Scientist: The target is the FAD assembly factor SdhE from an unclassified Phenylobacterium: MTTQDDARLKKLKLRAWRRGFREADLILGPFADKHVPTFDPAELDWFEALLNQPDQDLYDWILERQATPSEFDGPLMSKLKAFRDEAHKGISPKGQAESGAGDQDG

The starting antibody Fv, numbered sequentially along each chain, is: VH: QVQLVQSGAEVKKPGSSVKVSCKASGYTFTNYGISWVRQAPGQGLEWMGRIYPISGDTNYAQKFQGRVTITADKSTSTAYMELSSLRSEDTAVYYCARPPENYGSSGNLGYWGQGTTVTVSS VL: QSVLTQPPSASGTPGQRVTISCSGSSSLGDDFLVNWYQQLPGTAPKLLIYDDDERPRGVPDRFSGSKSGTSASLAISGLQSEDEADYYCAAWDTSSYAIVFGGGIKLTVL

Predicted complex (target, then binder):
Amino acid sequence: MTTQDDARLKKLKLRAWRRGFREADLILGPFADKHVPTFDPAELDWFEALLNQPDQDLYDWILERQATPSEFDGPLMSKLKAFRDEAHKGISPKGQAESGAGDQDG
Amino acid sequence: QVQLVQSGAEVKKPGSSVKVSCKASGYTFTNYGISWVRQAPGQGLEWMGRIYPISGDTNYAQKFQGRVTITADKSTSTAYMELSSLRSEDTAVYYCARPPENYGSSGNLGYWGQGTTVTVSS
Amino acid sequence: QSVLTQPPSASGTPGQRVTISCSGSSSLGDDFLVNWYQQLPGTAPKLLIYDDDERPRGVPDRFSGSKSGTSASLAISGLQSEDEADYYCAAWDTSSYAIVFGGGIKLTVL
């Protein structure tokens, strides 16, 4: 039986994968699969708020075409931008510096 | 405030084409995809396709593949839907729509145009 | 076989709570999010609920959504005469890469 927390995690992963903006989906989807299972409540709140933003603004922040608003800037956005580099290379997001989200270095 | 204002009603003959416009205002046009949804008289809603204006990327429902062309003009903040080879069953109200500001998936359409009636009759 | 199936009609009386349903086909699994639209006669649809249970700004809290497995429900509490409308469920279908709508349900307030 799925708990309330499990239901929230599942919804956030679906929102990340199913925006219908292909370029964003290919970054956000794999990022969510790798990191959302280990997010604490504040990190979940951050990610949910981020996913509610317009597709183009979100994509431009991740690609650093525009500055990230202060309310979303911080360690998780940095992690997402680093993940963008891995997704761009076609490397599985489970693998390297993003494995386990802040695993070795934080 | 967000507005989507569509072109006026059209009466068309079978075999012709129709092009409906959807002018957006009150927001940054390139931030959101524009979907087209139609509704035949007394019938349900039917999604036709979507464009992301910044890239021009389109996605069409399989039923309309090959007959529908969706375009956008960033300089005028206007999306267009053209349906070719019209038949009587294409008689419908055609809507443009975009997601709300706080959306999580591409399936939600929060702002709708007023609708454009297209009548196909001989 | 429709991807989203709704009964054709439902009814209720003022003040009551009604629940209207939407069933997803096995092709969607339980990995989909459901949106609900209200369409008053002669008007464009209005987004009522998104992503199963989220309510857009301006929608009264007497409208609520839920989903269990492949079954989604829209609940309307304190039913009012102005709630008489057509109601559509919708979802993003990843396999067809398209928005799919249910057939709609006419709610009559008696």

Colleague: Every structure and outcome we discuss is computed, not measured.

Scientist: VH Gly104, in CDR-H3, grazes target Arg15, Arg19, Leu51 and Asn52. Does G104I bind less or more avidly than the start?

Colleague: Less avidly, by prediction. No reliable pose emerges, but a branched side chain may not fit there.

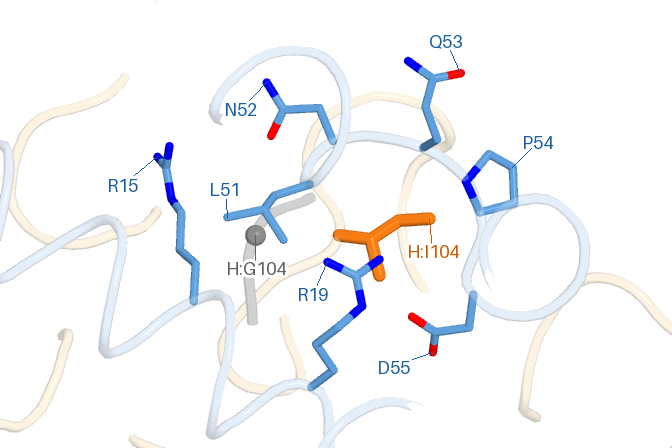
VH G104I on the earlier pose, near target Arg15, Arg19 and Asn52, with the old residue gray, the new orange and the target blue. Here and below, any dashes link polar atoms that lie close in one sampled model; the text counts only contacts that most of the models share.

Scientist: VH Arg50 hydrogen-bonds to target Gly20's backbone, and VH Ser105 brushes target Arg18. What should R50L/S105I do?

Colleague: It is expected to have little effect. Leu50 makes no stable contact, while Ile105 rests against target Arg19, so loss and gain may cancel. The start remains the incumbent.

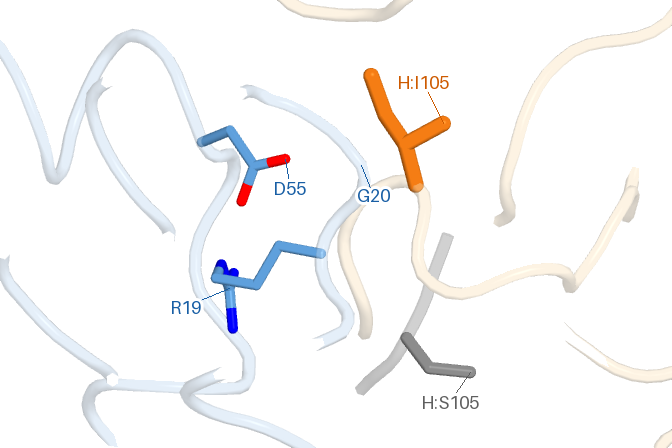
VH S105I near target Arg19, Gly20 and Asp55, with the old binder on the new pose.

Scientist: If that serine beside target Arg18 takes VH S105D instead, which way does binding move?

Colleague: Downward, the prediction says. An acid near arginine sounds attractive, and without a dependable pose the drop is unexplained.

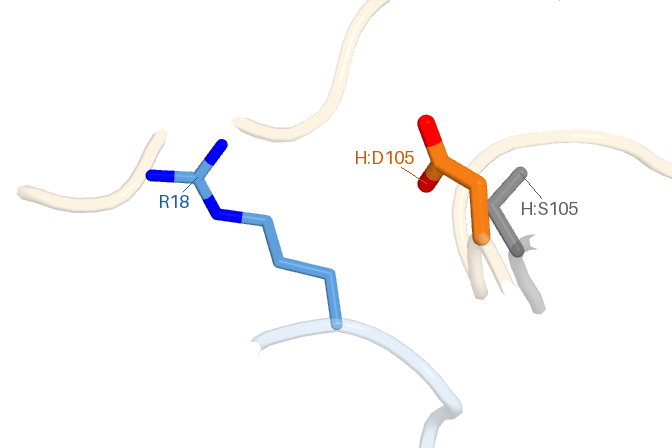
VH S105D beside target Arg18.

Scientist: VH Thr30, in CDR-H1, just reaches target Gln56. With T30M, do we lose affinity?

Colleague: Yes, predicted affinity falls. The pose is uncertain, and so faint a contact offers no explanation.

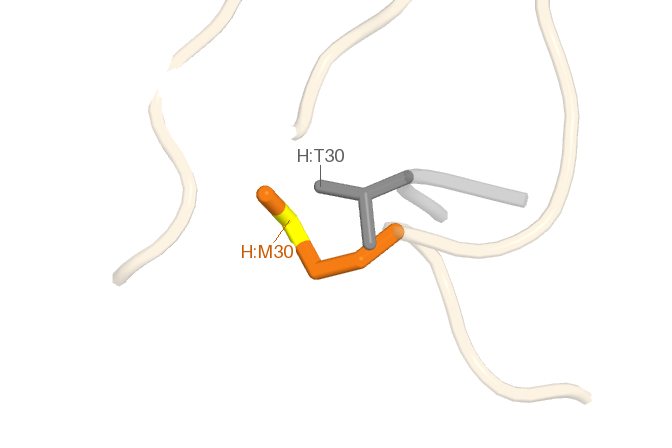
VH T30M, with no target residue near enough to draw.

Scientist: VL Leu33, in CDR-L1, lies against target Lys11 and Leu14. Is L33G a weaker or stronger binder?

Colleague: Weaker, as modelled, with no settled pose. Glycine presumably removes the nonpolar cover from that helix.

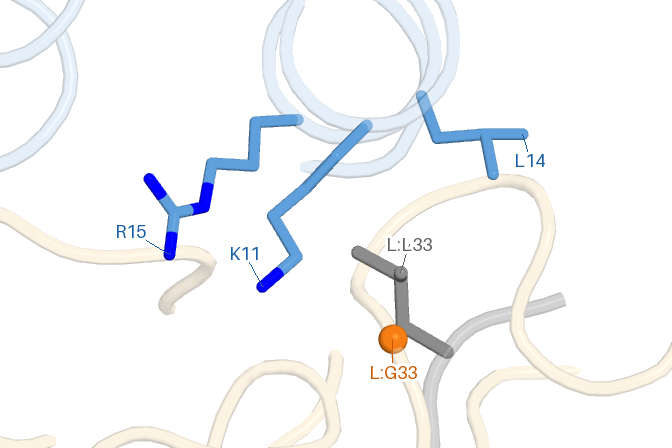
VL L33G on the earlier pose, with target Lys11, Leu14 and Arg15.

Scientist: Back at VH Thr30, on the fringe of target Gln56, what is expected of T30V?

Colleague: Diminished binding is expected, and the pose is unclear. Both valine and methionine lack threonine's hydroxyl, which may matter.

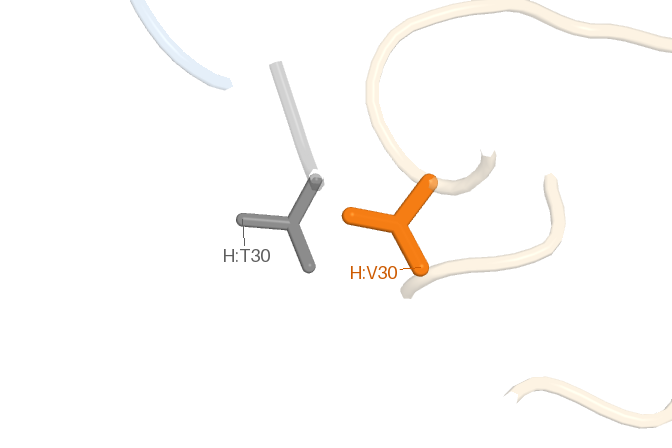
VH T30V, with no target residue in drawing range.

Scientist: VH Ser106 shares a backbone hydrogen bond with target Arg18 and leans on Arg19. Where does S106E send binding?

Colleague: Downward, in the prediction. There is no trustworthy pose, but such a close backbone approach may leave little room for glutamate.

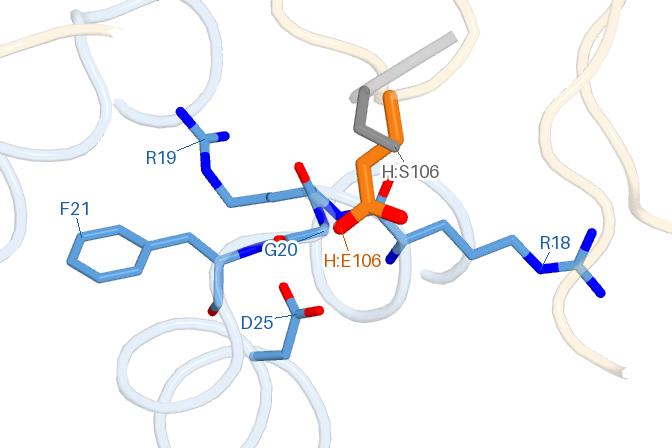
VH S106E on the earlier pose, with target Arg18, Arg19, Gly20 and Asp25.

Scientist: VH Tyr103 hydrogen-bonds to target Asp55. Does Y103D cost affinity?

Colleague: Yes, computed affinity falls, with no firm pose. Trading a hydrogen-bond donor for an acid near Asp55 may be too costly for this incumbent.

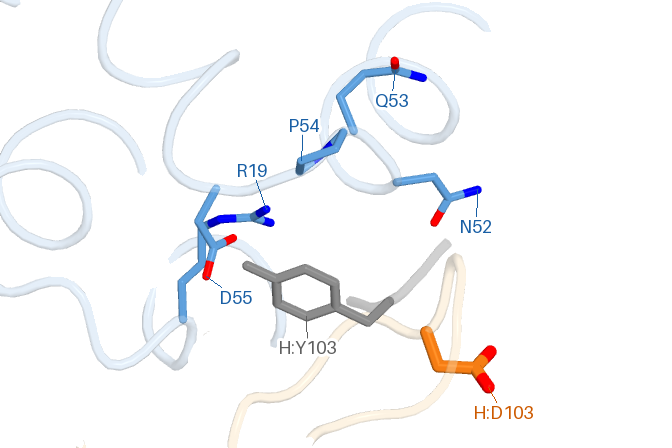
VH Y103D with target Arg19, Asn52 and Asp55.

Scientist: VH T30V/S106T alters the residues by target Gln56 and by Arg18 and Arg19. Less avid or more?

Colleague: Less avid, by prediction, and the pose is unresolved. T30V is unfavorable alone, so Thr106's share is unknown.

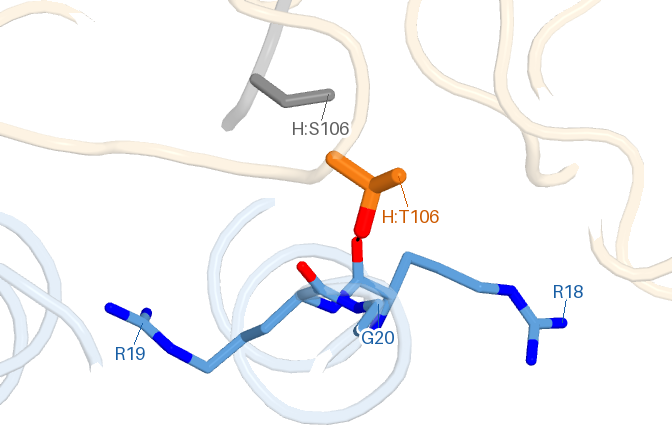
VH S106T with target Arg18, Arg19 and Gly20.

Scientist: VH Tyr32 rests on target Pro54, and VL Leu33 on target Lys11 and Leu14. What is the effect of VH Y32F/VL L33I?

Colleague: It is expected to diminish binding. With no convincing pose, either the lost hydroxyl or the shifted branching could be responsible.

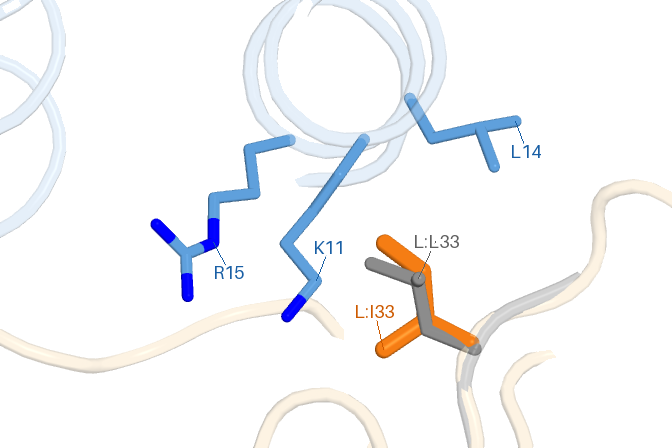
VL L33I on the earlier pose, with target Lys11, Leu14 and Arg15.

Scientist: VH Ile54, in CDR-H2, sits against target Gln56. If the incumbent acquires I54R, where does binding go?

Colleague: Upward, by a large predicted margin. Arginine keeps that packing, hydrogen-bonds to the Gln56 backbone and forms salt bridges with target Asp57 and Asp60. Its length and charge apparently suit this acidic helix. This variant becomes the incumbent.

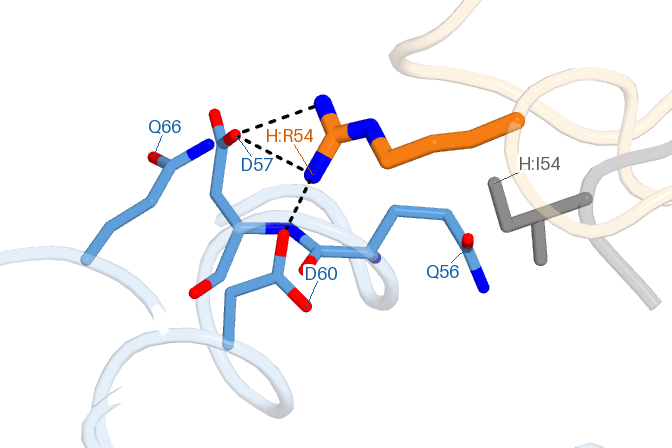
VH I54R with target Gln56, Asp57, Asp60 and Gln66.

Scientist: VH Asn31 now only skims target Pro54 through Asp57. Do we lose affinity with N31Y?

Colleague: Yes, modelled affinity falls. Tyrosine hardly reaches Pro54 and Asp57, so it seems to add bulk without a useful contact.

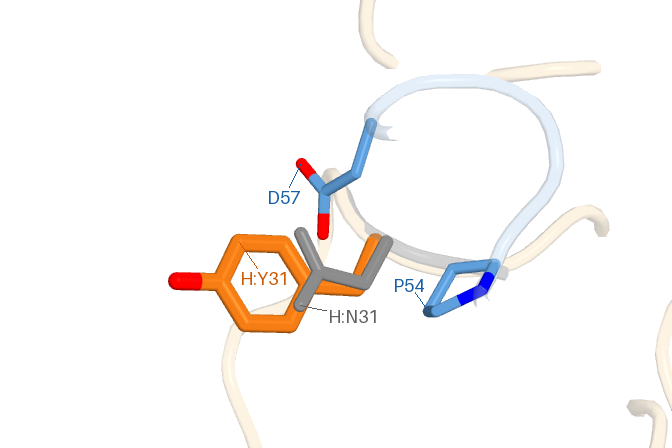
VH N31Y with target Pro54 and Asp57.

Scientist: At that same loosely engaged asparagine, does VH N31S bind less or more avidly?

Colleague: More avidly, as predicted. Serine nestles against target Pro54 and hydrogen-bonds to Asp57, probably because a short polar side chain fits closer. N31S joins I54R in the incumbent.

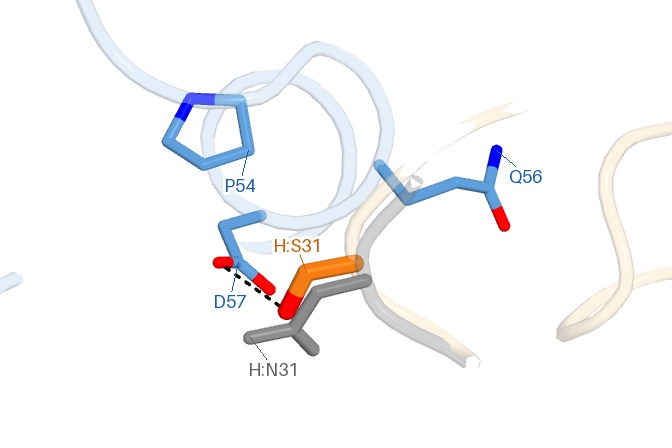
VH N31S near target Pro54, Gln56 and Asp57, with the old binder on the new pose.

Scientist: VH Tyr103 now grazes target Leu51, Asn52 and Gln53, while VL Thr94 contacts Asp103 near the target's C-terminus. What should VH Y103D/VL T94F do?

Colleague: Little effect is expected, so the incumbent stays. The new aspartate remains peripheral, and VL Phe94 lies against target Arg18. Y103D may cost less now that the tyrosine no longer bonds to target Asp55, or the phenylalanine may compensate.

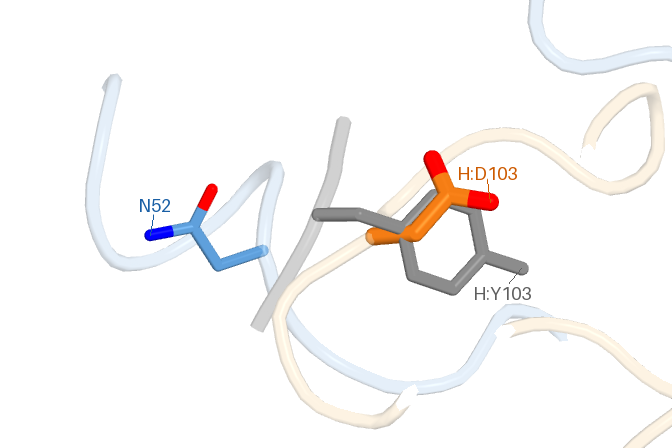
VH Y103D beside target Asn52.

Scientist: VH Ser31 holds target Pro54 and Asp57, and VH Tyr103 still skims target Asn52. Which way does S31N/Y103F move binding?

Colleague: Downward, as computed. Phe103 meets target Arg19 and Asp55, but Asn31 lacks the hydrogen bond to target Asp57. Given the result for N31S alone, the reversion is the likelier cause.

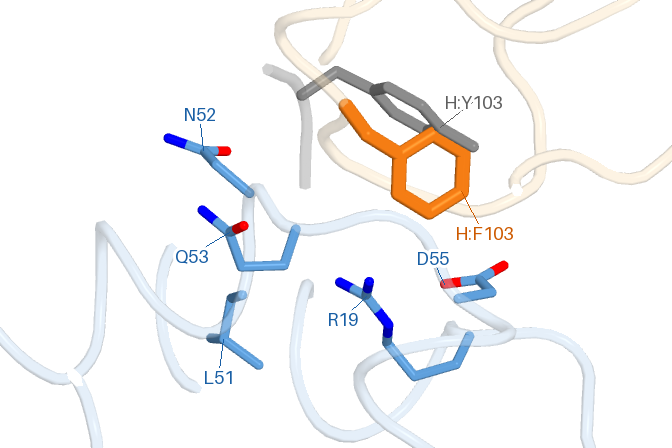
VH Y103F with target Arg19, Asn52 and Asp55.

Scientist: VL Asp51, in CDR-L2, salt-bridges target Arg15 and has a backbone hydrogen bond to Lys11. If we change it along with the lightly engaged VH Tyr103, as VH Y103S/VL D51R, do we lose affinity?

Colleague: No, we gain predicted affinity, and both changes enter the incumbent. VL Arg51 keeps the backbone bond, lies along target Arg15 despite their like charges, and hydrogen-bonds to target Asn52. VH Ser103 makes only glancing contact and may free up room, but neither change is tested alone.

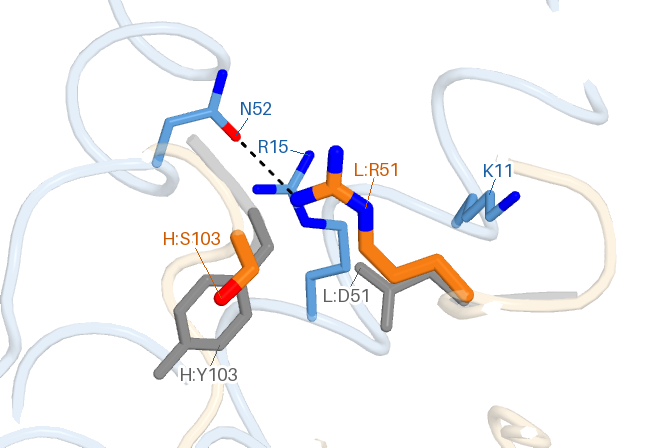
VL D51R and VH Y103S with target Lys11, Arg15 and Asn52.

Scientist: VH Gly107 brushes target Arg19. Is G107Q less or more avid?

Colleague: About equally avid, by prediction, so it is not kept. Glutamine hydrogen-bonds to the backbone of target Arg18 and Arg19, but VH Ser106 loses its backbone bond to Arg19, perhaps an even trade.

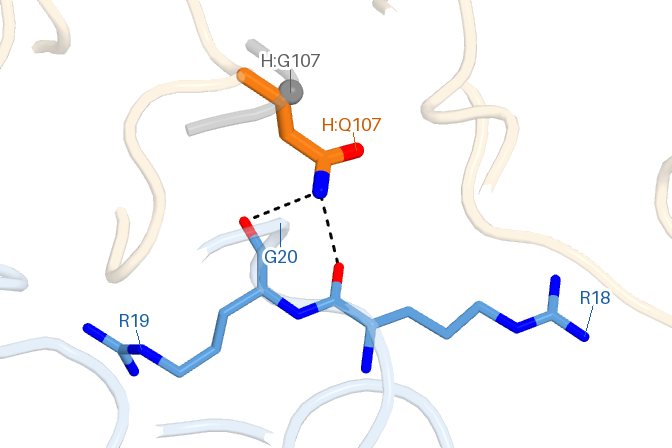
VH G107Q with target Arg18, Arg19 and Gly20.

Scientist: VL Trp92, in CDR-L3, now covers target Gly20. What is expected of W92H?

Colleague: Essentially no effect on predicted binding, and the incumbent stands. Histidine covers Gly20 too, while other VL contacts come and go, so a smaller ring seems sufficient.

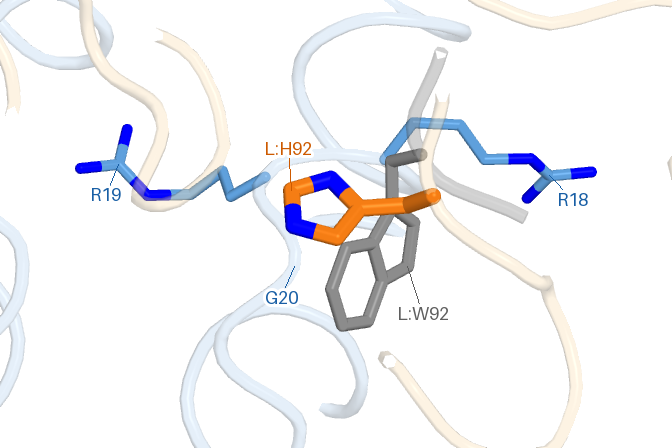
VL W92H with target Arg18, Arg19 and Gly20.

Scientist: Which design is best overall?

Colleague: The one with VH N31S/I54R/Y103S and VL D51R, predicted to bind far better than the start, in a confident pose: VH: QVQLVQSGAEVKKPGSSVKVSCKASGYTFTSYGISWVRQAPGQGLEWMGRIYPRSGDTNYAQKFQGRVTITADKSTSTAYMELSSLRSEDTAVYYCARPPENSGSSGNLGYWGQGTTVTVSS VL: QSVLTQPPSASGTPGQRVTISCSGSSSLGDDFLVNWYQQLPGTAPKLLIYRDDERPRGVPDRFSGSKSGTSASLAISGLQSEDEADYYCAAWDTSSYAIVFGGGIKLTVL

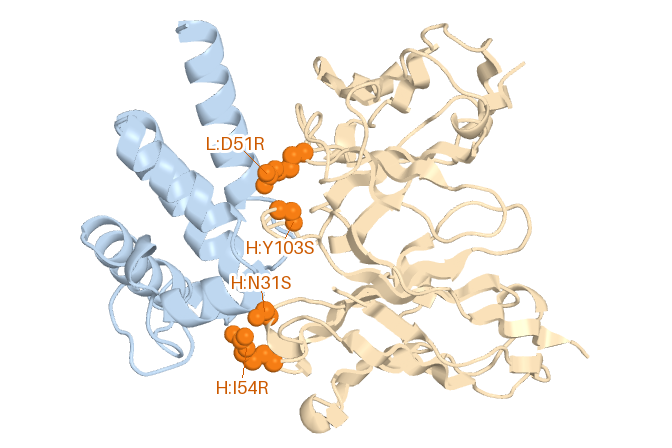
The final complex, with the target pale blue, the binder pale orange and side chains that differ from the start as orange spheres.

Scientist: So what does this target want from a binder?

Colleague: Most clearly, the predictions favor a long, positive side chain at VH 54, reaching target Asp57 and Asp60. Nearby they favor a small hydrogen-bond donor at VH 31, with serine ahead of asparagine and tyrosine. VH Tyr32 on target Pro54, and VH Tyr52 on target Phe21 and Asp55, supply aromatic contacts.

Along the target's basic helix, the favored design keeps VL Leu33 for packing, and VL Asp31 and Asp53 for salt bridges to target Lys10 and Lys11. Charge matching alone is an incomplete guide, since arginine at VL 51, paired with serine at VH 103, is preferred even beside target Arg15. Over target Gly20, VL 92 accepts tryptophan or histidine.

The predictions also favor keeping VH Gly104 and Ser106 small, where their backbones bond to target Asn52 and Arg19. Judging from variants of the starting design, they disfavor acids at VH 105 or 106, nonpolar replacements for VH Thr30, and removing the side chain of VL Leu33.